# Fitting a nanobody to a GYD domain-containing protein

The site on this GYD domain-containing protein from Trebonia sp. poses a mixed chemical problem. Its helices and loops carry nonpolar side chains among charged ones, so a binder must cover greasy surface while accommodating the charges beside it.

Target: MSTYLYHLVQTPATLAKLIAAPEDRRQTIEPIYKAVGGSVLGFWYGVGGTDVYVLGDLPDDVVATALATRVTSSGAFSSVTTTKLLTVADMLTALGGSAATAAYRAPGEPA

Starting nanobody: QVQLVESGGGLVQAGGSLRLSCAASGFTRDDEVMAWYRQAPGKEREWVAAILEWMNITRYADSVKGRFTISRDNAKNTVYLQMNSLKPEDTAVYYCNVVDWENPWDDELYWGQGTQVTVSA

Modelled complex:
């Protein structure tokens, strides 16, 4: 189970459809997340209404990509961006590992 | 109208096997997410397994990995849950669920009536 942030940009055609028939898109997508064992943690619009941000938990990168590509193929969005997020605990683990691997040579430094 | 009917539940001894079926009707599409959930008495409904039909991707809750297998018969629009090496903690009512992903404006969430699985020690 990992946390992903989707950033979606709605097309003018999608906005026109939503103006004509407004709907709660968070309620629409929550069953999709639940069906794959995930959950929606947050759902926001950017000011101006074209940007959509969905924060949620999904099983892994393959499931997250399958959902993202399915959404992209619908044509409802001009852009779909997926960001996999680290927890604070994950970051602390990574920082501890960096301290343990002191042998890193920066590009251009002598062997 | 979409209808879901679960079957195949029953009483089984620990270490035994059962195969659950979910017959779905009223679908005109074959790009759905189909899932199994379970609910033990006094607990919240929990996700067990899913199949993403358009990618043929299966995923499982950690508690059932290696013991349960989800599959689908596309010709009969039926989803199966093969449950092997059953444990008393698998005792629950098992529900199937279908989410239509094809149209983001017309996503539907349907539940069956459930089938009881009881695993005796």
């Amino acid at each position: 189970m990992s946390t992903y942030l989707y950033h979606l940009v709605q097309t003018p055609a999608t906005l026109a459809k939503l103006i004509a028939a407004p709907e709660d898109r968070r309620q629409t997508i929550e069953p999709i997340y639940k069906a794959v064992g995930g959950s929606v943690l947050g759902f926001w619009y950017g000011v101006g209404g074209t940007d959509v941000y969905v924060l949620g938990d999904l099983p892994d990168d393959v499931v997250a990509t399958a959902l993202a590509t399915r959404v992209t193929s619908s044509g409802a969005f001009s852009s779909v961006t997926t960001t996999k997020l680290l927890t604070v605990a994950d970051m602390l683990t990574a920082l501890g590992g960096s301290a343990a691997t002191a042998a890193y040579r920066a590009p251009g430094e002598p062997a | 109208q979409v209808q879901l009917v679960e079957s195949g539940g029953g009483l089984v001894q620990a270490g035994g096997s059962l195969r659950l079926s979910c017959a779905a009707s009223g679908f005109t599409r074959d790009d759905e997410v189909m899932a199994w959930y379970r609910q033990a008495p006094g607990k919240e409904r929990e996700w067990v397994a899913a199949i993403l039909e358009w990618m043929n991707i299966t995923r499982y809750a950690d508690s059932v990995k290696g013991r349960f297998t989800i599959s689908r018969d596309n010709a009969k629009n039926t989803v199966y849950l093969q449950m092997n090496s059953l444990k008393p903690e698998d005792t629950a009512v098992y529900y199937c669920n279908v989410v239509d992903w094809e149209n983001p404006w017309d996503d539907e969430l349907y539940w069956g009536q459930g089938t009881q699985v009881t695993v005796s020690a």

Nothing here is measured in a lab: structures and outcomes alike are computed. Residues are numbered sequentially along each chain, not by an antibody scheme. Each round mutates the binder and is compared with the parent sequence, the best design so far.

## Round 1: I57W + E102M

Does I57W + E102M make a better, worse or equivalent binder?

Prediction: a far worse binder. In the parent sequence, CDR2's Ile57 only grazes target Val62, Val63 and Ala66, and CDR3's Glu102 grazes target Arg70. The variant has no reliable pose, so the cause is unclear.

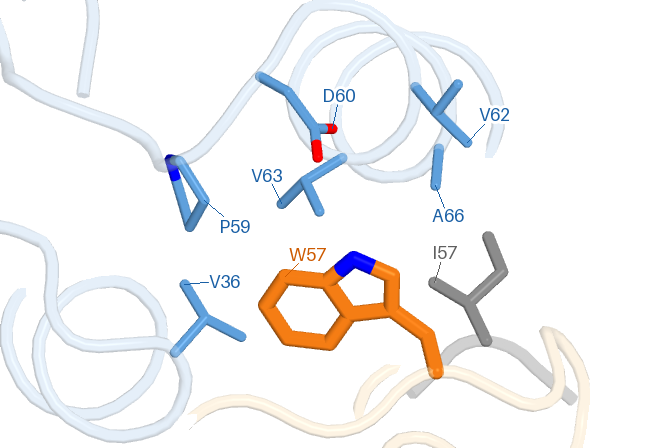
I57W near target Val62, Val63 and Ala66, with the old side chain gray, the new one orange and target residues blue. These views use one predicted model apiece and draw its polar contacts as dashes; only those that persist from model to model count as bonds in the text.

## Round 2: D31E + R59F

What happens to binding with D31E + R59F?

Prediction: it weakens. Glu31 in CDR1 keeps Asp31's salt bridge to target Arg70. Phe59 in CDR2 packs against target Val36 and Val63 but gives up Arg59's salt bridge to target Asp60, plausibly the costlier change. Binder Leu52 also loses target Val36.

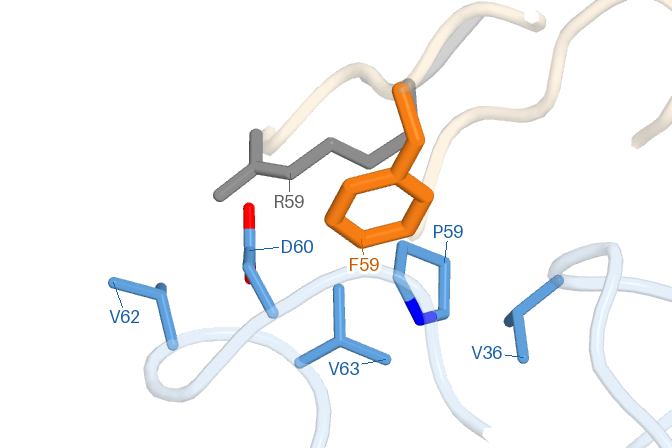
R59F with target Val36, Asp60 and Val63.

## Round 3: D31Y + V99M

Is D31Y + V99M positive, negative or null for affinity?

Prediction: negative, most likely. Tyr31 makes no lasting contact, though binder Glu32 takes over the salt bridge to target Arg70. In CDR3, Met99 keeps Val99's contacts with target Pro31 and Ile32 but loses target Ala35. Either loss could matter.

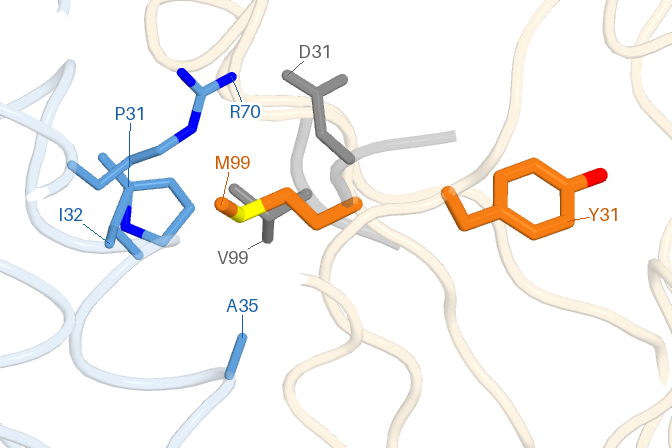
D31Y + V99M with target Pro31, Ile32, Ala35 and Arg70.

## Round 4: L52R + R59G

How does L52R + R59G affect the bound state?

Prediction: it is strongly destabilised. No dependable pose emerges. Arg52 puts a charge where leucine meets nonpolar target Val36, and Gly59 cannot pair with target Asp60; both may hurt.

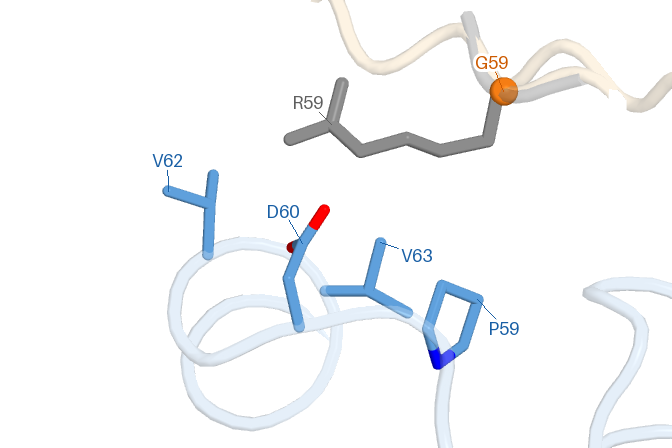
R59G near target Asp60 and Val63, with the variant laid onto the parent sequence's pose.

## Round 5: I57T + R59E

Does I57T + R59E damage the interface?

Prediction: yes, binding likely suffers badly. The placement is uncertain, but in the parent sequence's pose Glu59 would face target Asp60, swapping attraction for repulsion. Thr57 would also bring a hydroxyl toward the target's valines.

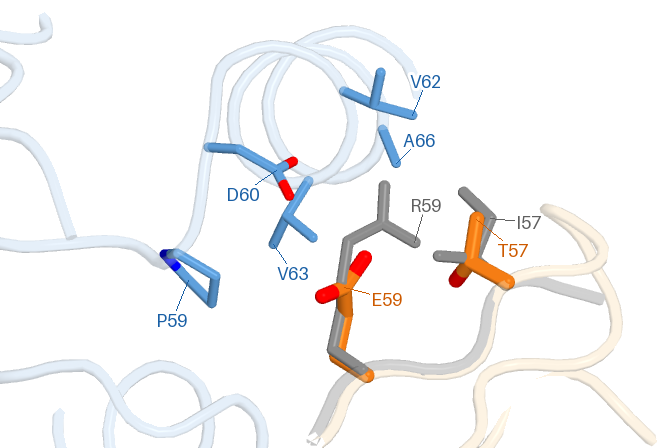
I57T + R59E near target Asp60, Val62 and Val63, with the variant laid onto the parent sequence's pose.

## Round 6: V33F + P104Q

Is binding gained or reduced with V33F + P104Q?

Prediction: reduced. Phe33 in CDR1 extends valine's contact with target Ala35 to Ile32 and Leu67. In CDR3, Gln104 loses proline's backbone hydrogen bond to target Arg25 and merely brushes target Glu23. That loss may outweigh the added packing.

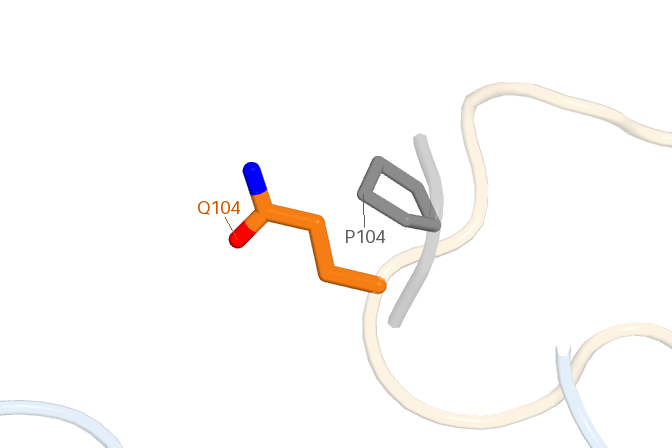
P104Q with the old binder laid onto the new pose and no target residue close enough to draw.

## Round 7: D31V + R59Y

Is the D31V + R59Y binder better, worse or equivalent?

Prediction: far worse. Neither new side chain can form the original salt bridges, from Asp31 to target Arg70 and from Arg59 to target Asp60. Losing both may explain why no convincing pose is found.

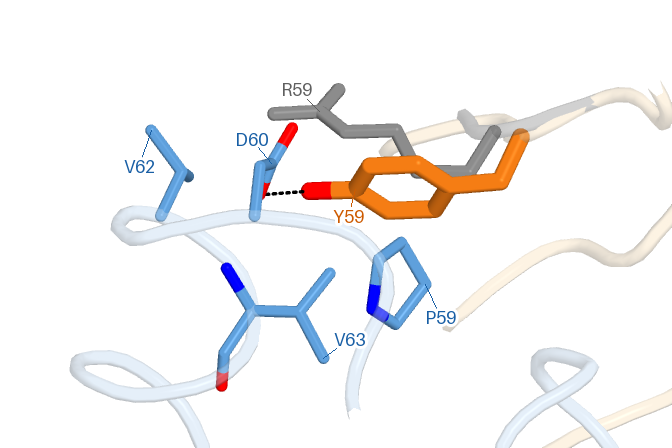
R59Y with target Pro59, Asp60, Val62 and Val63.

## Round 8: D31E + A50Y

What happens to binding if we go with D31E + A50Y?

Prediction: it gets much weaker, with no trustworthy pose. Glu31 can still pair with target Arg70, as in round 2. Suspicion therefore falls on CDR2's Ala50, which sits just against target Ala35 and Val36 and may lack room for a ring.

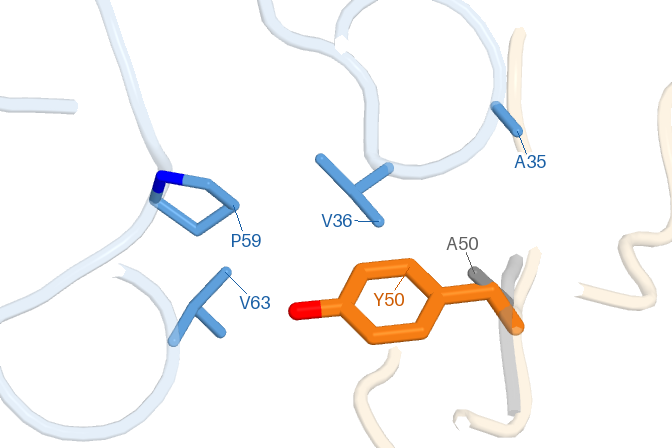
A50Y with target Ala35 and Val36.

## Round 9: V99P + P104D

Is V99P + P104D positive, negative or null for affinity?

Prediction: probably negative. Pro99 preserves valine's packing on target Pro31, Ile32 and Ala35. Asp104 loses the backbone hydrogen bond to target Arg25 and lies near target Glu23, where like charges probably repel.

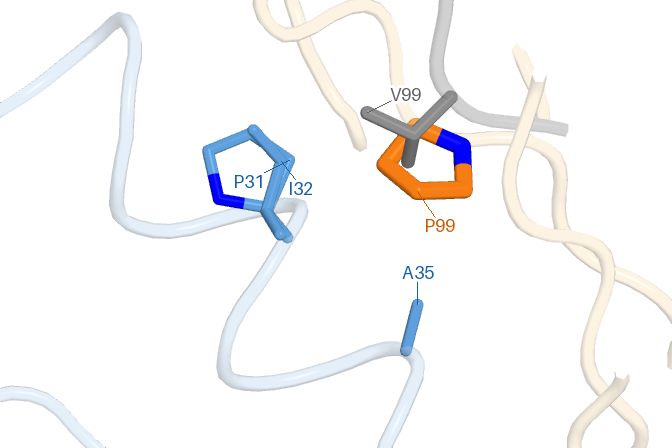
V99P with target Pro31, Ile32 and Ala35.

## Round 10: W105M + D107I

How would you characterise the impact of W105M + D107I on the bound state?

Prediction: it is stabilised. In CDR3, Trp105 rests only on target Arg25, whereas flexible Met105 also reaches target Thr14, Leu18, Ala76 and Phe77 and makes a backbone hydrogen bond to Arg25. Ile107 extends aspartate's contact with target Thr28 to Ile29 and Ile32. Both plausibly bury more nonpolar surface, and the pair joins the parent sequence.

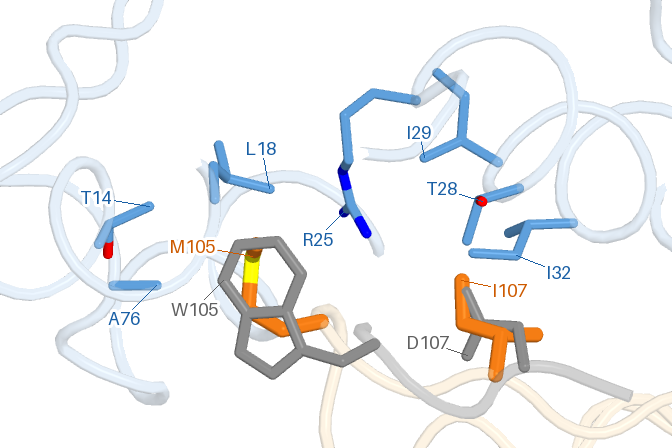
W105M + D107I with target Thr14, Leu18, Arg25, Thr28, Ile29 and Ile32.

## Round 11: W101M + P104V

Does W101M + P104V damage the interface?

Prediction: no, it likely benefits binding. Met101 in CDR3 retains tryptophan's packing on target Ile32 and Leu67 and its backbone hydrogen bond to Arg70, but no longer packs on Arg70 or Val71. Val104 keeps what proline now has: a backbone hydrogen bond to target Arg25 and packing on Val71 and Ser74. These contacts do not explain the gain. Both mutations are carried forward.

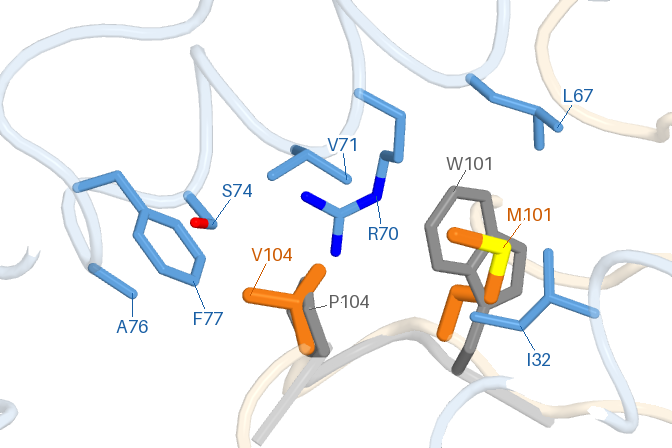
W101M + P104V with target Ile32, Leu67, Arg70, Val71 and Ser74.

## Round 12: A50L + L52I

Is binding gained or reduced with A50L + L52I?

Prediction: greatly reduced. Leu50 presses on target Val36, while position 52 shifts from Val36 to Val63. Binder Trp47 loses its packing on target Ala35, and binder Arg59 loses target Pro59. As in round 8, bulk at position 50 may displace its neighbours.

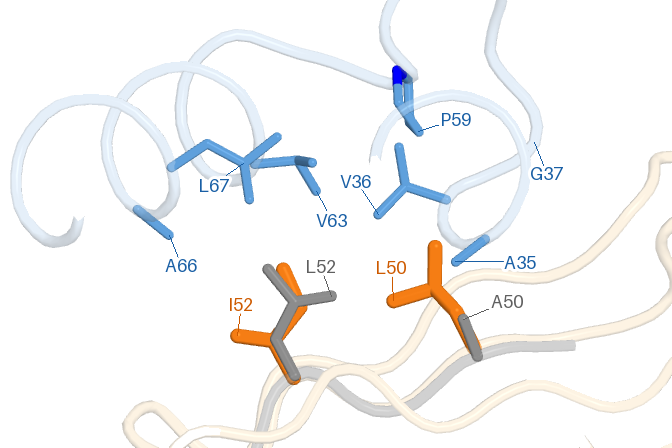
A50L + L52I with target Ala35, Val36, Pro59 and Val63.

## Round 13: L52I + D106E

Does L52I + D106E make a better, worse or equivalent binder?

Prediction: about equivalent, so the parent sequence stays. Ile52 keeps target Val36 and adds Val63, while CDR3's Glu106, like aspartate, only skims target Arg25. The apparent tolerance of Ile52 points to Leu50 as the trouble in round 12.

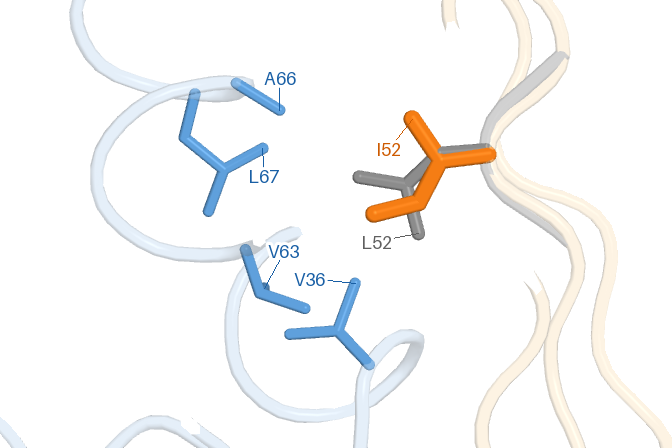
L52I with target Val36 and Val63.

## Round 14: D31N + L109N

What happens to binding with D31N + L109N?

Prediction: it improves. Asn31 still packs on target Arg70, with a hydrogen bond replacing the salt bridge. Asn109 in CDR3 lies against target Pro31, as leucine does. The contacts offer no clear reason for the gain, but suggest position 31 needs no charge. Both mutations enter the parent sequence.

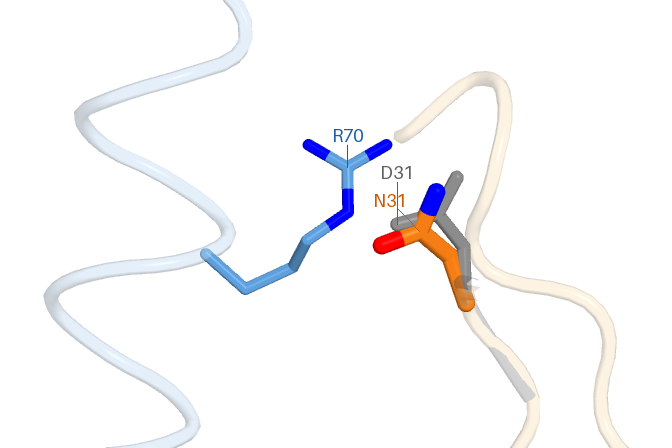
D31N with target Arg70.

## Round 15: I107W + N109G

Is I107W + N109G positive, negative or null for affinity?

Prediction: strongly negative, most likely. Trp107 keeps target Ile32 but trades Thr28 for Ile29 and Val71. Gly109 has no side chain to cover target Pro31. An oversized ring, the lost contact or a floppier loop could be responsible.

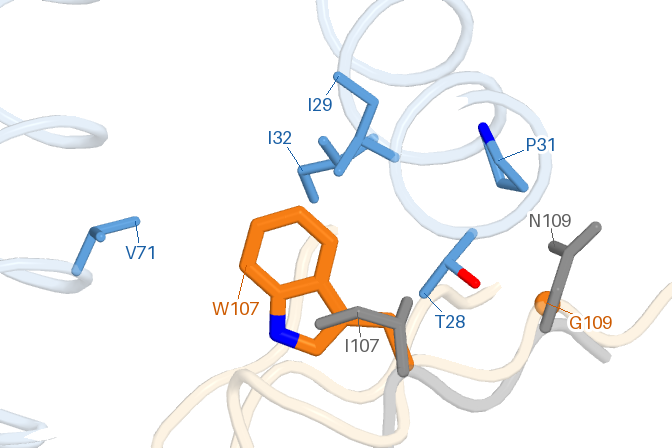
I107W + N109G with target Thr28, Ile29, Pro31, Ile32 and Val71.

## Round 16: A35I + N97T

How does A35I + N97T affect the bound state?

Prediction: it is greatly destabilised. Ile35 in CDR1 still meets target Ala35, while Thr97 in CDR3 loses asparagine's faint contact with that residue. Framework Tyr37 also loses its hydrogen bond to the target Ala35 backbone, perhaps because the larger isoleucine holds the surfaces apart.

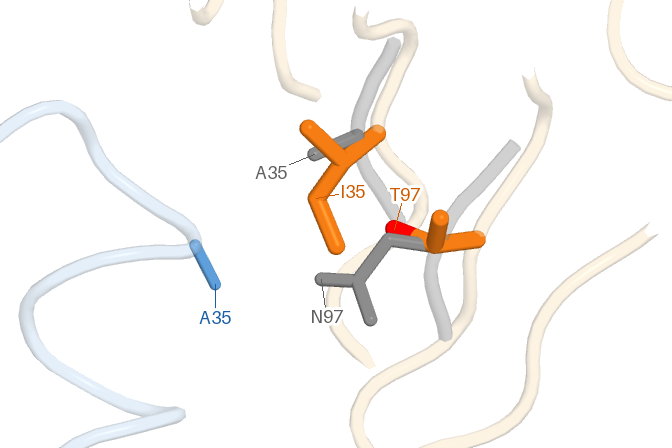
A35I + N97T with target Ala35.

## Round 17: I57V + N109F

Does I57V + N109F damage the interface?

Prediction: yes, binding likely suffers. Val57 packs on target Val62 and Phe109 on target Pro31, just as their predecessors do, so the contacts leave the decline unexplained.

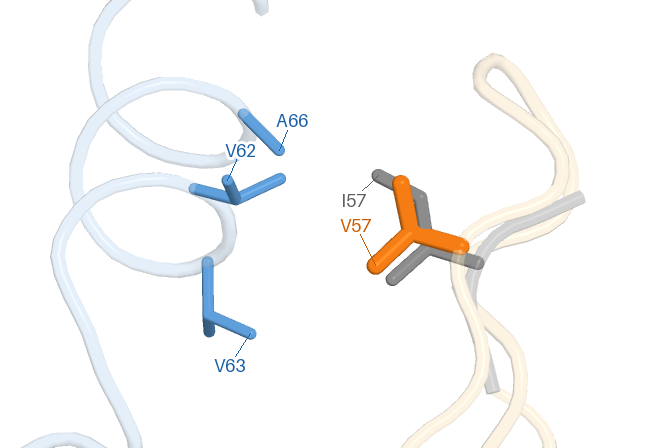
I57V with target Val62, Val63 and Ala66.

## What this target wants from a binder

The best design comes from round 14 and carries D31N + W101M + P104V + W105M + D107I + L109N. It is predicted to bind far better than the start, with a confidently modelled interface.

Final nanobody: QVQLVESGGGLVQAGGSLRLSCAASGFTRDNEVMAWYRQAPGKEREWVAAILEWMNITRYADSVKGRFTISRDNAKNTVYLQMNSLKPEDTAVYYCNVVDMENVMDIENYWGQGTQVTVSA

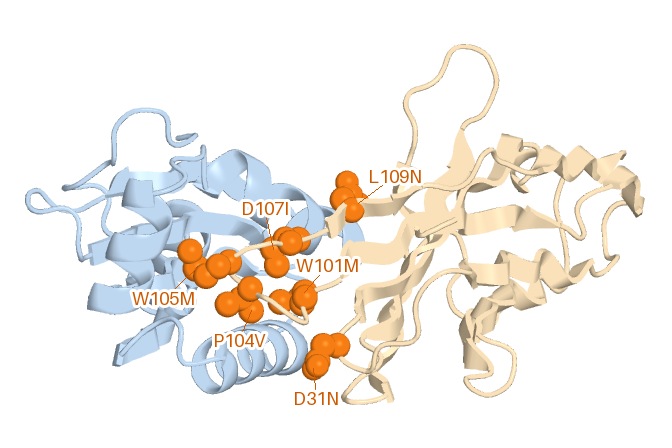
The final complex, with the target pale blue, the binder pale orange and side chains that differ from the start as orange spheres.

Because mutations come in pairs, individual preferences are inferences. In CDR3, the predictions favor aliphatic side chains: Met105 against target Leu18 and Phe77, Ile107 against Thr28 and Ile32, Met101 against Ile32 and Leu67, and Val104 against Val71 and Ser74. Backbone hydrogen bonds to target Arg25 and Arg70 accompany this packing, and binder Val99 and Asn109 cover target Pro31.

Elsewhere, they favor binder Arg59 opposite target Asp60, Asn31 hydrogen bonding to target Arg70, leucine or isoleucine at 52 against target Val36, and Trp54 on target Leu67 and Arg70. Small alanines at binder positions 35 and 50 appear to leave room for framework Tyr37 and Trp47 to hydrogen bond to the target backbone around Ala35.

The predictions argue against replacing Arg59, adding bulk at 35 or 50, placing glutamine or aspartate at 104, and combining Trp107 with Gly109.